Student: The target is a phospholipase from Bacillaceae: MPRKRKDRRIRRPGFCVFPGYRYCGPGCSGPGEPINAVDAACRAHDECYRIKKDYCACDRAFLKRLKKLQTPETQEGRHAHTLYQYMKVQKTFTCF

The starting minibinder is: SAEELFEEALEYQEEAFKYAKKSGDKEKIREYTEKARRVYRRMEREGKAEPSMFILLAHLLRQAESFL

Computed backbone of the complex, before any changes:
């Protein structure tokens, strides 16, 4: 039984992990267009969790996108790095 | 640095998850969860970590504690 917020909280605002982001974080599910490529990757991951029965596969796909977006050169790239580091551990949890 | 502490806490969290996954050894799960929590507290004392790091680590700590 997963203890993640896979079903999204509908009646309360989410807690997005980065200022201005709309899809990155537990309970962070929009609305609106993603603000950048990292936010778009988060939205795709949220959608994957909504429709797939295999959270491990969703996490692996997300890691692949985040890996490519990482860079120390931009704030977006540094956000990608933070999420990538976190998701490596989360994947260990979901890929039981 | 804050990033180094974040990565250290993540390493301990991953160890806790591996023990939960492979054996369910609660002594080891507790040991690594406590190590991760100590790093989290150090990050708080030093005051340099971004709020995102605390949000993410707190989520992982709660997940690890669910195996105890």
């Amino acid at each position: 039984m997963p203890r993640k917020r896979k079903d999204r909280r509908i009646r309360r605002p989410g807690f997005c992990v980065f200022p201005g982001y709309r899809y990155c974080g537990p309970g962070c599910s929009g609305p609106g267009e993603p603000i950048n490529a990292v936010d778009a990757a988060c939205r795709a991951h949220d959608e994957c969790y909504r429709i797939k029965k295999d959270y491990c596969a969703c996490d692996r796909a997300f890691l692949k996108r985040l890996k490519k977006l990482q860079t120390p050169e931009t704030q977006e790239g540094r956000h990608a790095h933070t999420l990538y580091q976190y998701m490596k551990v989360q994947k260990t949890f979901t890929c039981f | 640095s804050a990033e180094e502490l974040f990565e250290e806490a993540l390493e301990y969290q991953e160890e806790a998850f591996k023990y939960a996954k492979k054996s369910g050894d609660k002594e080891k799960i507790r040991e690594y969860t406590e190590k991760a929590r100590r790093v989290y507290r150090r990050m708080e004392r030093e005051g340099k970590a971004e709020p995102s790091m605390f949000i993410l680590l707190a989520h992982l700590l709660r997940q690890a504690e669910s195996f105890l």

Tutor: Every structure and outcome we discuss is a computed prediction, with no measured affinity behind it.

Student: What is the predicted binding consequence of H59N?

Tutor: Decline. On the binder's third helix, H59 rests against target Y86, whereas N59 hydrogen-bonds to it. The bond may not repay the loss of the ring's surface. The starting design remains the baseline.

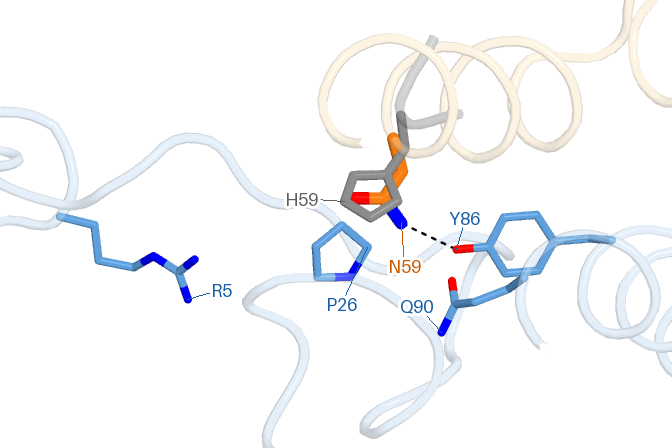
H59N near target P26, Y86 and Q90, with the old side chain gray, the new one orange and target residues blue. Here and below, any dashes link polar atoms that lie close in one sampled model; the discussion ignores those that don't recur across predictions.

Student: Is R62I predicted to help, hurt or be neutral?

Tutor: It hurts. Neither side chain at this third-helix position holds a steady target contact. Binder H59 gains a hydrogen bond to target Y86, so the contacts leave the decline unexplained.

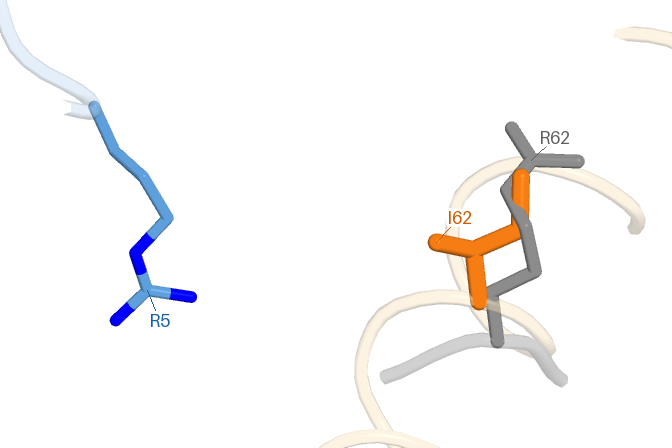
R62I with target R5.

Student: Does F6Q send predicted binding up, down or flat?

Tutor: Sharply down. F6, on the first helix, lies against target T82. With glutamine, no reliable binding arrangement emerges, suggesting that this spot needs a large nonpolar side chain.

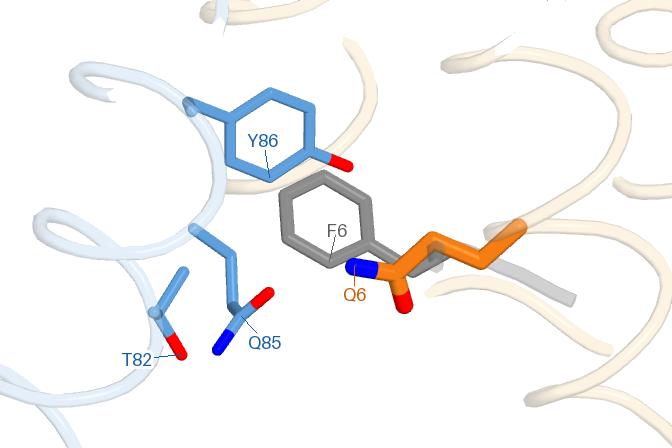
F6Q with target T82, Q85 and Y86.

Student: What is the predicted consequence of F67L?

Tutor: Improvement. Both residues meet target F93 from the end of the third helix, and binder L56 now also reaches target L83. The smaller leucine may let the helix settle closer. F67L joins the baseline.

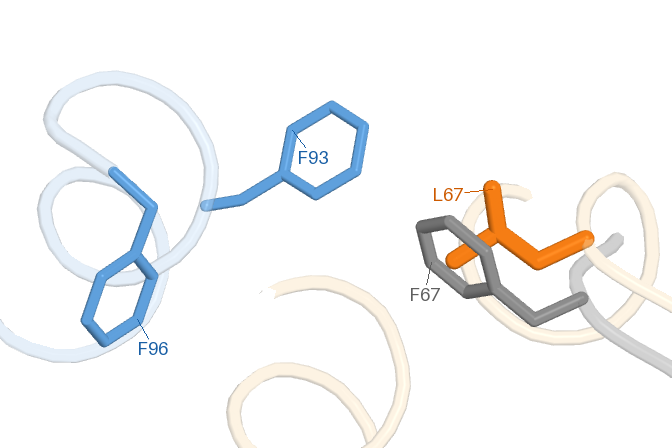
F67L with target F93 and F96.

Student: How do the predictions rate E7R?

Tutor: It hurts badly. E7, on the first helix, has no lasting target contact, yet the arginine variant cannot be placed confidently. Reversing the charge may be unfavorable against this lysine- and arginine-rich target, though the contacts do not show why.

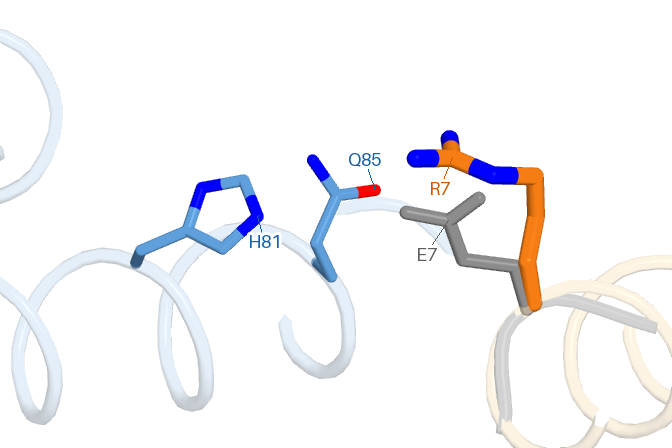
E7R laid onto the earlier pose, with target H81 and Q85.

Student: Which way does K21W move predicted binding?

Tutor: Far down. K21, on the first helix, lies against target F96 and hydrogen-bonds to the backbone of F93. Tryptophan leaves the placement uncertain, perhaps because its rigid bulk cannot copy lysine's flexible reach.

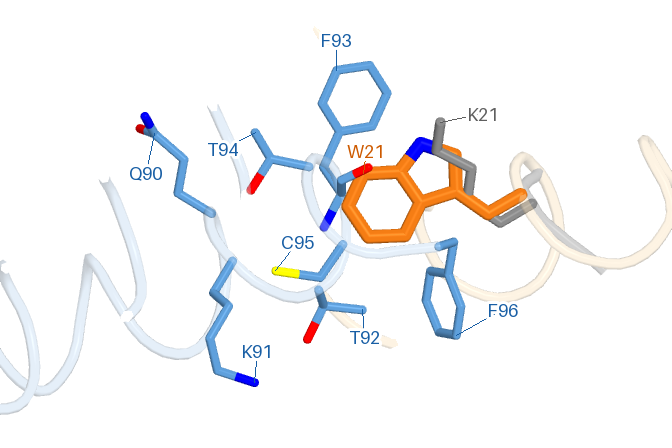
K21W laid onto the earlier pose, with target T92, F93 and F96.

Student: What is the expected effect of L10Y?

Tutor: A large decline. L10, on the first helix, fits against Q85 and V89 on a target helix. Tyrosine yields no dependable complex, and is plausibly too big for that space.

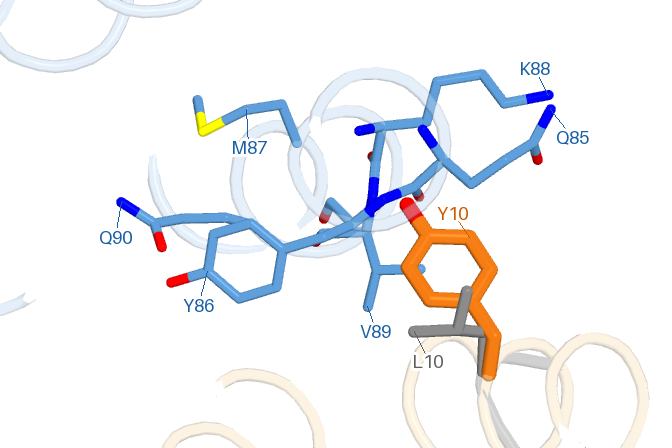
L10Y laid onto the earlier pose, with target Q85, Y86 and V89.

Student: Should we expect L60V to help, hurt or be neutral?

Tutor: It hurts greatly. L60, on the third helix, spans target Y86 and V89, but valine reaches only Y86. The binder shifts, its Q13 losing target V89 and its E14 no longer nestling against T92. Valine seems too short.

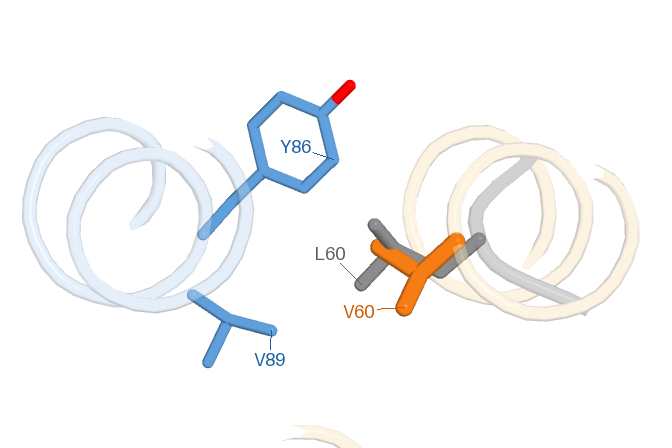
L60V with target Y86 and V89.

Student: Up, down or flat for L10I in the predictions?

Tutor: Down. Isoleucine keeps target Q85 and V89, and binder E7 gains a hydrogen bond to H81. However, binder E14 loses its bond and contact with target T92, and H59 loses Y86. Branching nearer the backbone may disturb how the helices sit.

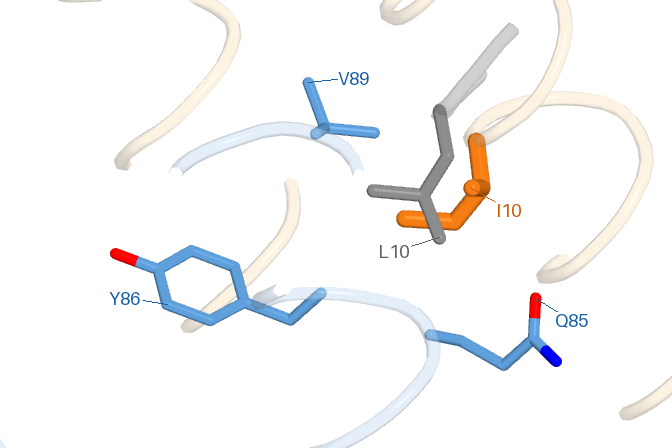
L10I with target Q85, Y86 and V89.

Student: What predicted change comes with L60F?

Tutor: Essentially none. The ring keeps target Y86 and V89 and adds Q90, while binder K18 reaches T92. Binder Q13 and H59 lose target V89 and Y86, respectively, so gains and losses may cancel. The baseline keeps leucine.

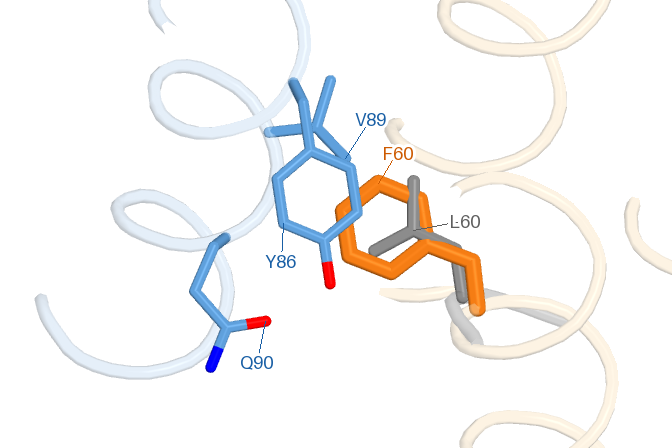
L60F with target Y86, V89 and Q90.

Student: How is F6L/E14N/F17M/K21R predicted to fare?

Tutor: It hurts badly, with no trustworthy placement. These first-helix residues normally engage target T82, V89, T92, F93 and F96. Losing aromatic rings and altering hydrogen-bonding groups could both matter, but no single substitution can be blamed.

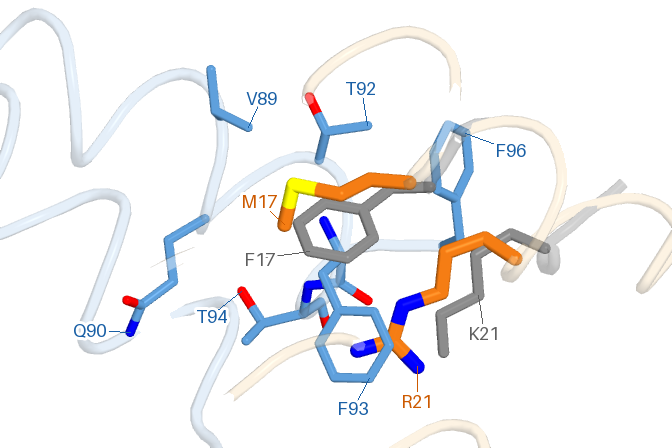
K21R and F17M laid onto the earlier pose, with target V89, T92, F93 and F96.

Student: Where does Q63K take predicted binding?

Tutor: Up. Q63, on the third helix, only grazes target F93. Lysine lays its longer chain against that ring and hydrogen-bonds to target Q90, which probably outweighs binder Q13 losing V89. The baseline now carries F67L/Q63K.

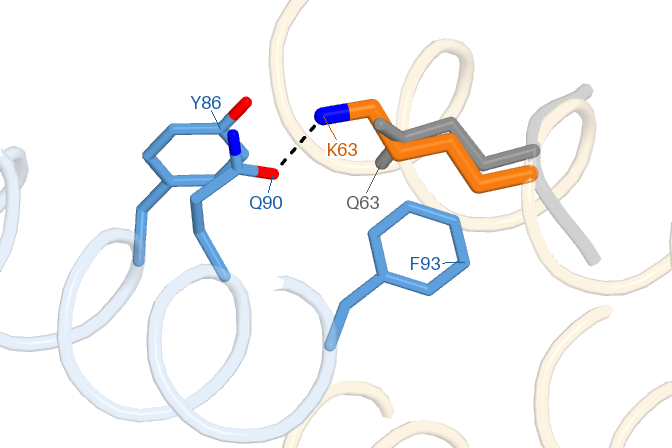
Q63K with target Y86, Q90 and F93.

Student: What is the computed consequence of E7Y/K21W/H59V/L67N?

Tutor: A large decline, in a different binding position. Binder Y7 meets target C16, F18 and P19, far from E7's faint contacts with H81 and Q85. W21 leaves target F96 for Q70, T71, P72 and H81; V59 trades P26 for Y86 and V89; and N67 loses F93. New contacts need not mean a better fit.

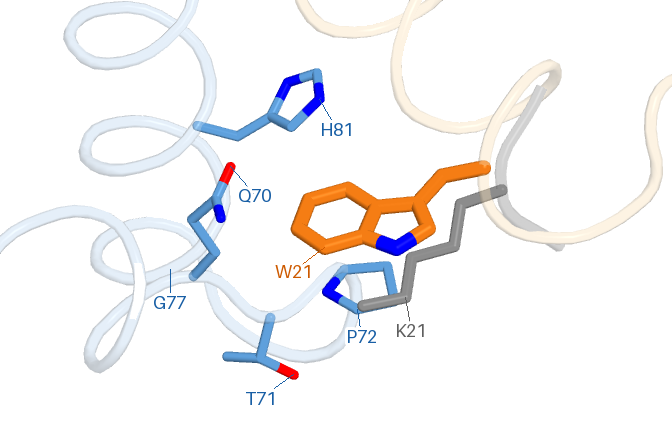
K21W with the old binder laid onto the new pose, beside target Q70, T71, P72 and H81.

Student: Do the predictions have F6A helping, hurting or neutral?

Tutor: Hurting greatly. Alanine loses target T82, and binder L10 loses Y86, although Q13 regains V89. Alanine is nonpolar, so alongside F6Q this suggests that the ring's size and shape matter.

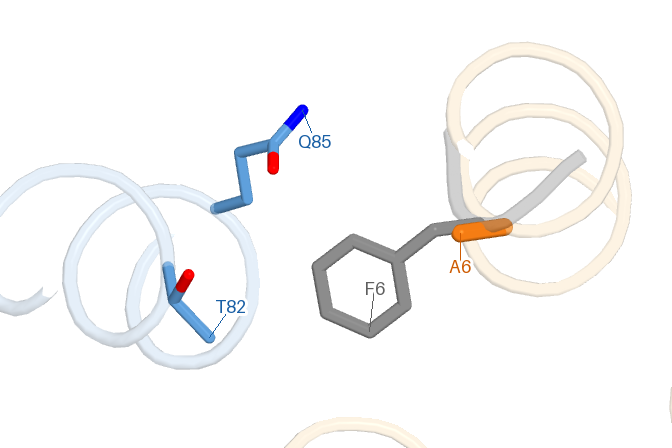
F6A with target T82 and Q85.

Student: Is predicted binding up, down or flat with L10N/E14S/S52I/L56T?

Tutor: Far down, and the pose is unreliable. In the baseline, binder L10 and E14 cover target Q85, Y86, V89 and T92, while S52 and L56 meet V17, F18, L83 and Y86. Making both leucines polar probably costs hydrophobic burial, but the effects cannot be separated.

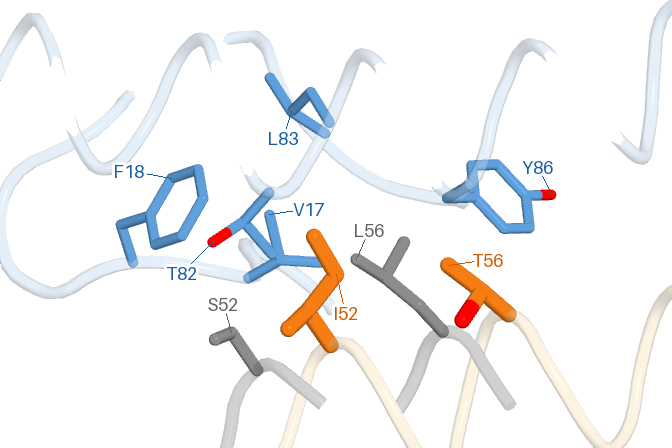
S52I and L56T with target V17, F18, L83 and Y86.

Student: What binding change is expected from K22R?

Tutor: Practically none. This first-helix swap keeps the positive charge, and neither residue steadily touches the target. Lysine stays.

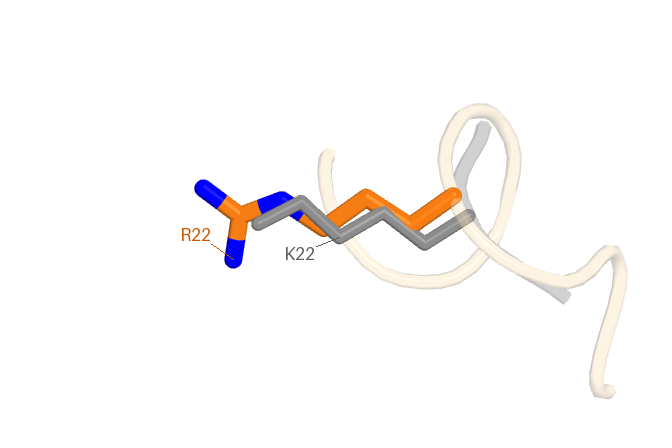
K22R, with no target residue close enough to draw.

Student: What is the predicted rating for L10I/E14S/F17M/K63L?

Tutor: It hurts. Binder I10 loses target Y86, S14 loses T92 and only brushes V89, and L63 keeps F93 without the bond to Q90. M17 exchanges target V89 for T92 and F96, retaining F93. Binder E7 gains a bond to H81 and I55 reaches F15. The lost hydrogen bonds may contribute, though L10I also hurts alone.

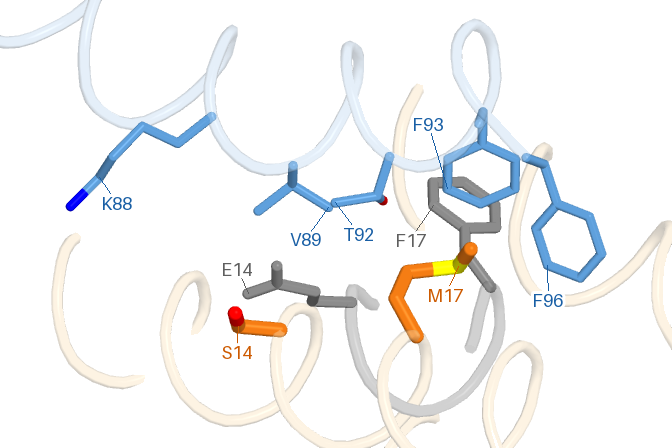
F17M and E14S with target V89, T92, F93 and F96.

Student: Which direction does predicted binding go with K18L/I55M/H59N/L60F?

Tutor: Up, making this the new baseline. Binder L18 settles against target T92, which K18 only skims. M55 keeps target V17 and extends to F15, N59 retains P26, and F60 adds Q90 to Y86 and V89. Broader nonpolar contact may explain the gain, but no substitution earns individual credit: on earlier baselines, H59N alone hurts and L60F is neutral.

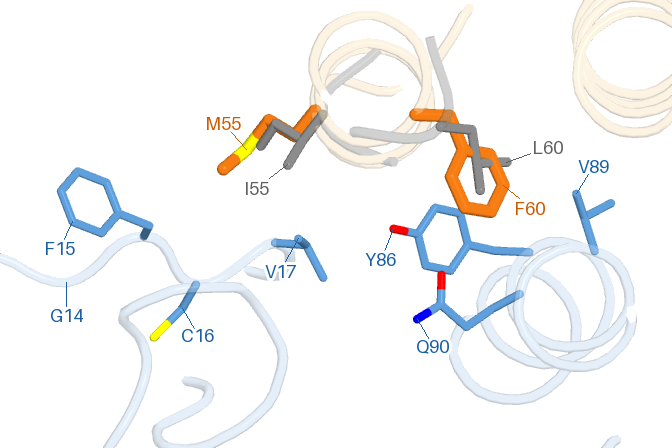
L60F and I55M with target F15, V17, Y86, V89 and Q90.

Student: Which design is best overall?

Tutor: K18L/I55M/H59N/L60F/Q63K/F67L, whose interface is confidently modelled and predicted to be far better than the start: SAEELFEEALEYQEEAFLYAKKSGDKEKIREYTEKARRVYRRMEREGKAEPSMFMLLANFLRKAESLL

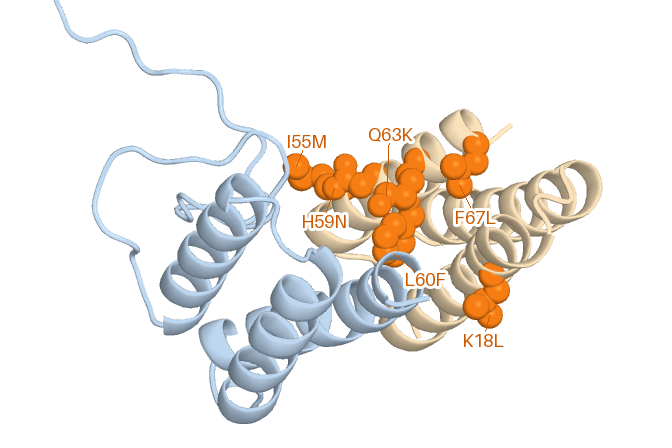
The final complex, with the target pale blue, the binder pale orange and side chains that differ from the start as orange spheres.

Student: What does this target want from a binder?

Tutor: The predictions favor two helices covering the target's helical face from H81 to F93, along with nearby loops. On the binder's first helix, they favor a large ring at 6 against target T82, leucine at 10 against Q85, Y86 and V89, and lysine at 21 reaching F93 and F96. Binder E14 bonds to target T92 and F17 covers V89 and F93, though neither is varied alone.

On the third helix, they favor leucine or phenylalanine at 60 over target Y86 and V89, with lysine at 63 and leucine at 67 against F93. K63's bond to Q90 is absent from the final model, so its reach may matter more. Binder S52, M55 and L56 cover the target loop around V17; M55, like L18, has support only in combination.

The predictions disfavor shrinking positions 6 or 60, tyrosine or isoleucine at 10, and tryptophan at 21. They also disfavor arginine at 7 and isoleucine at 62, even though the residues these replace make no steady contact with the target.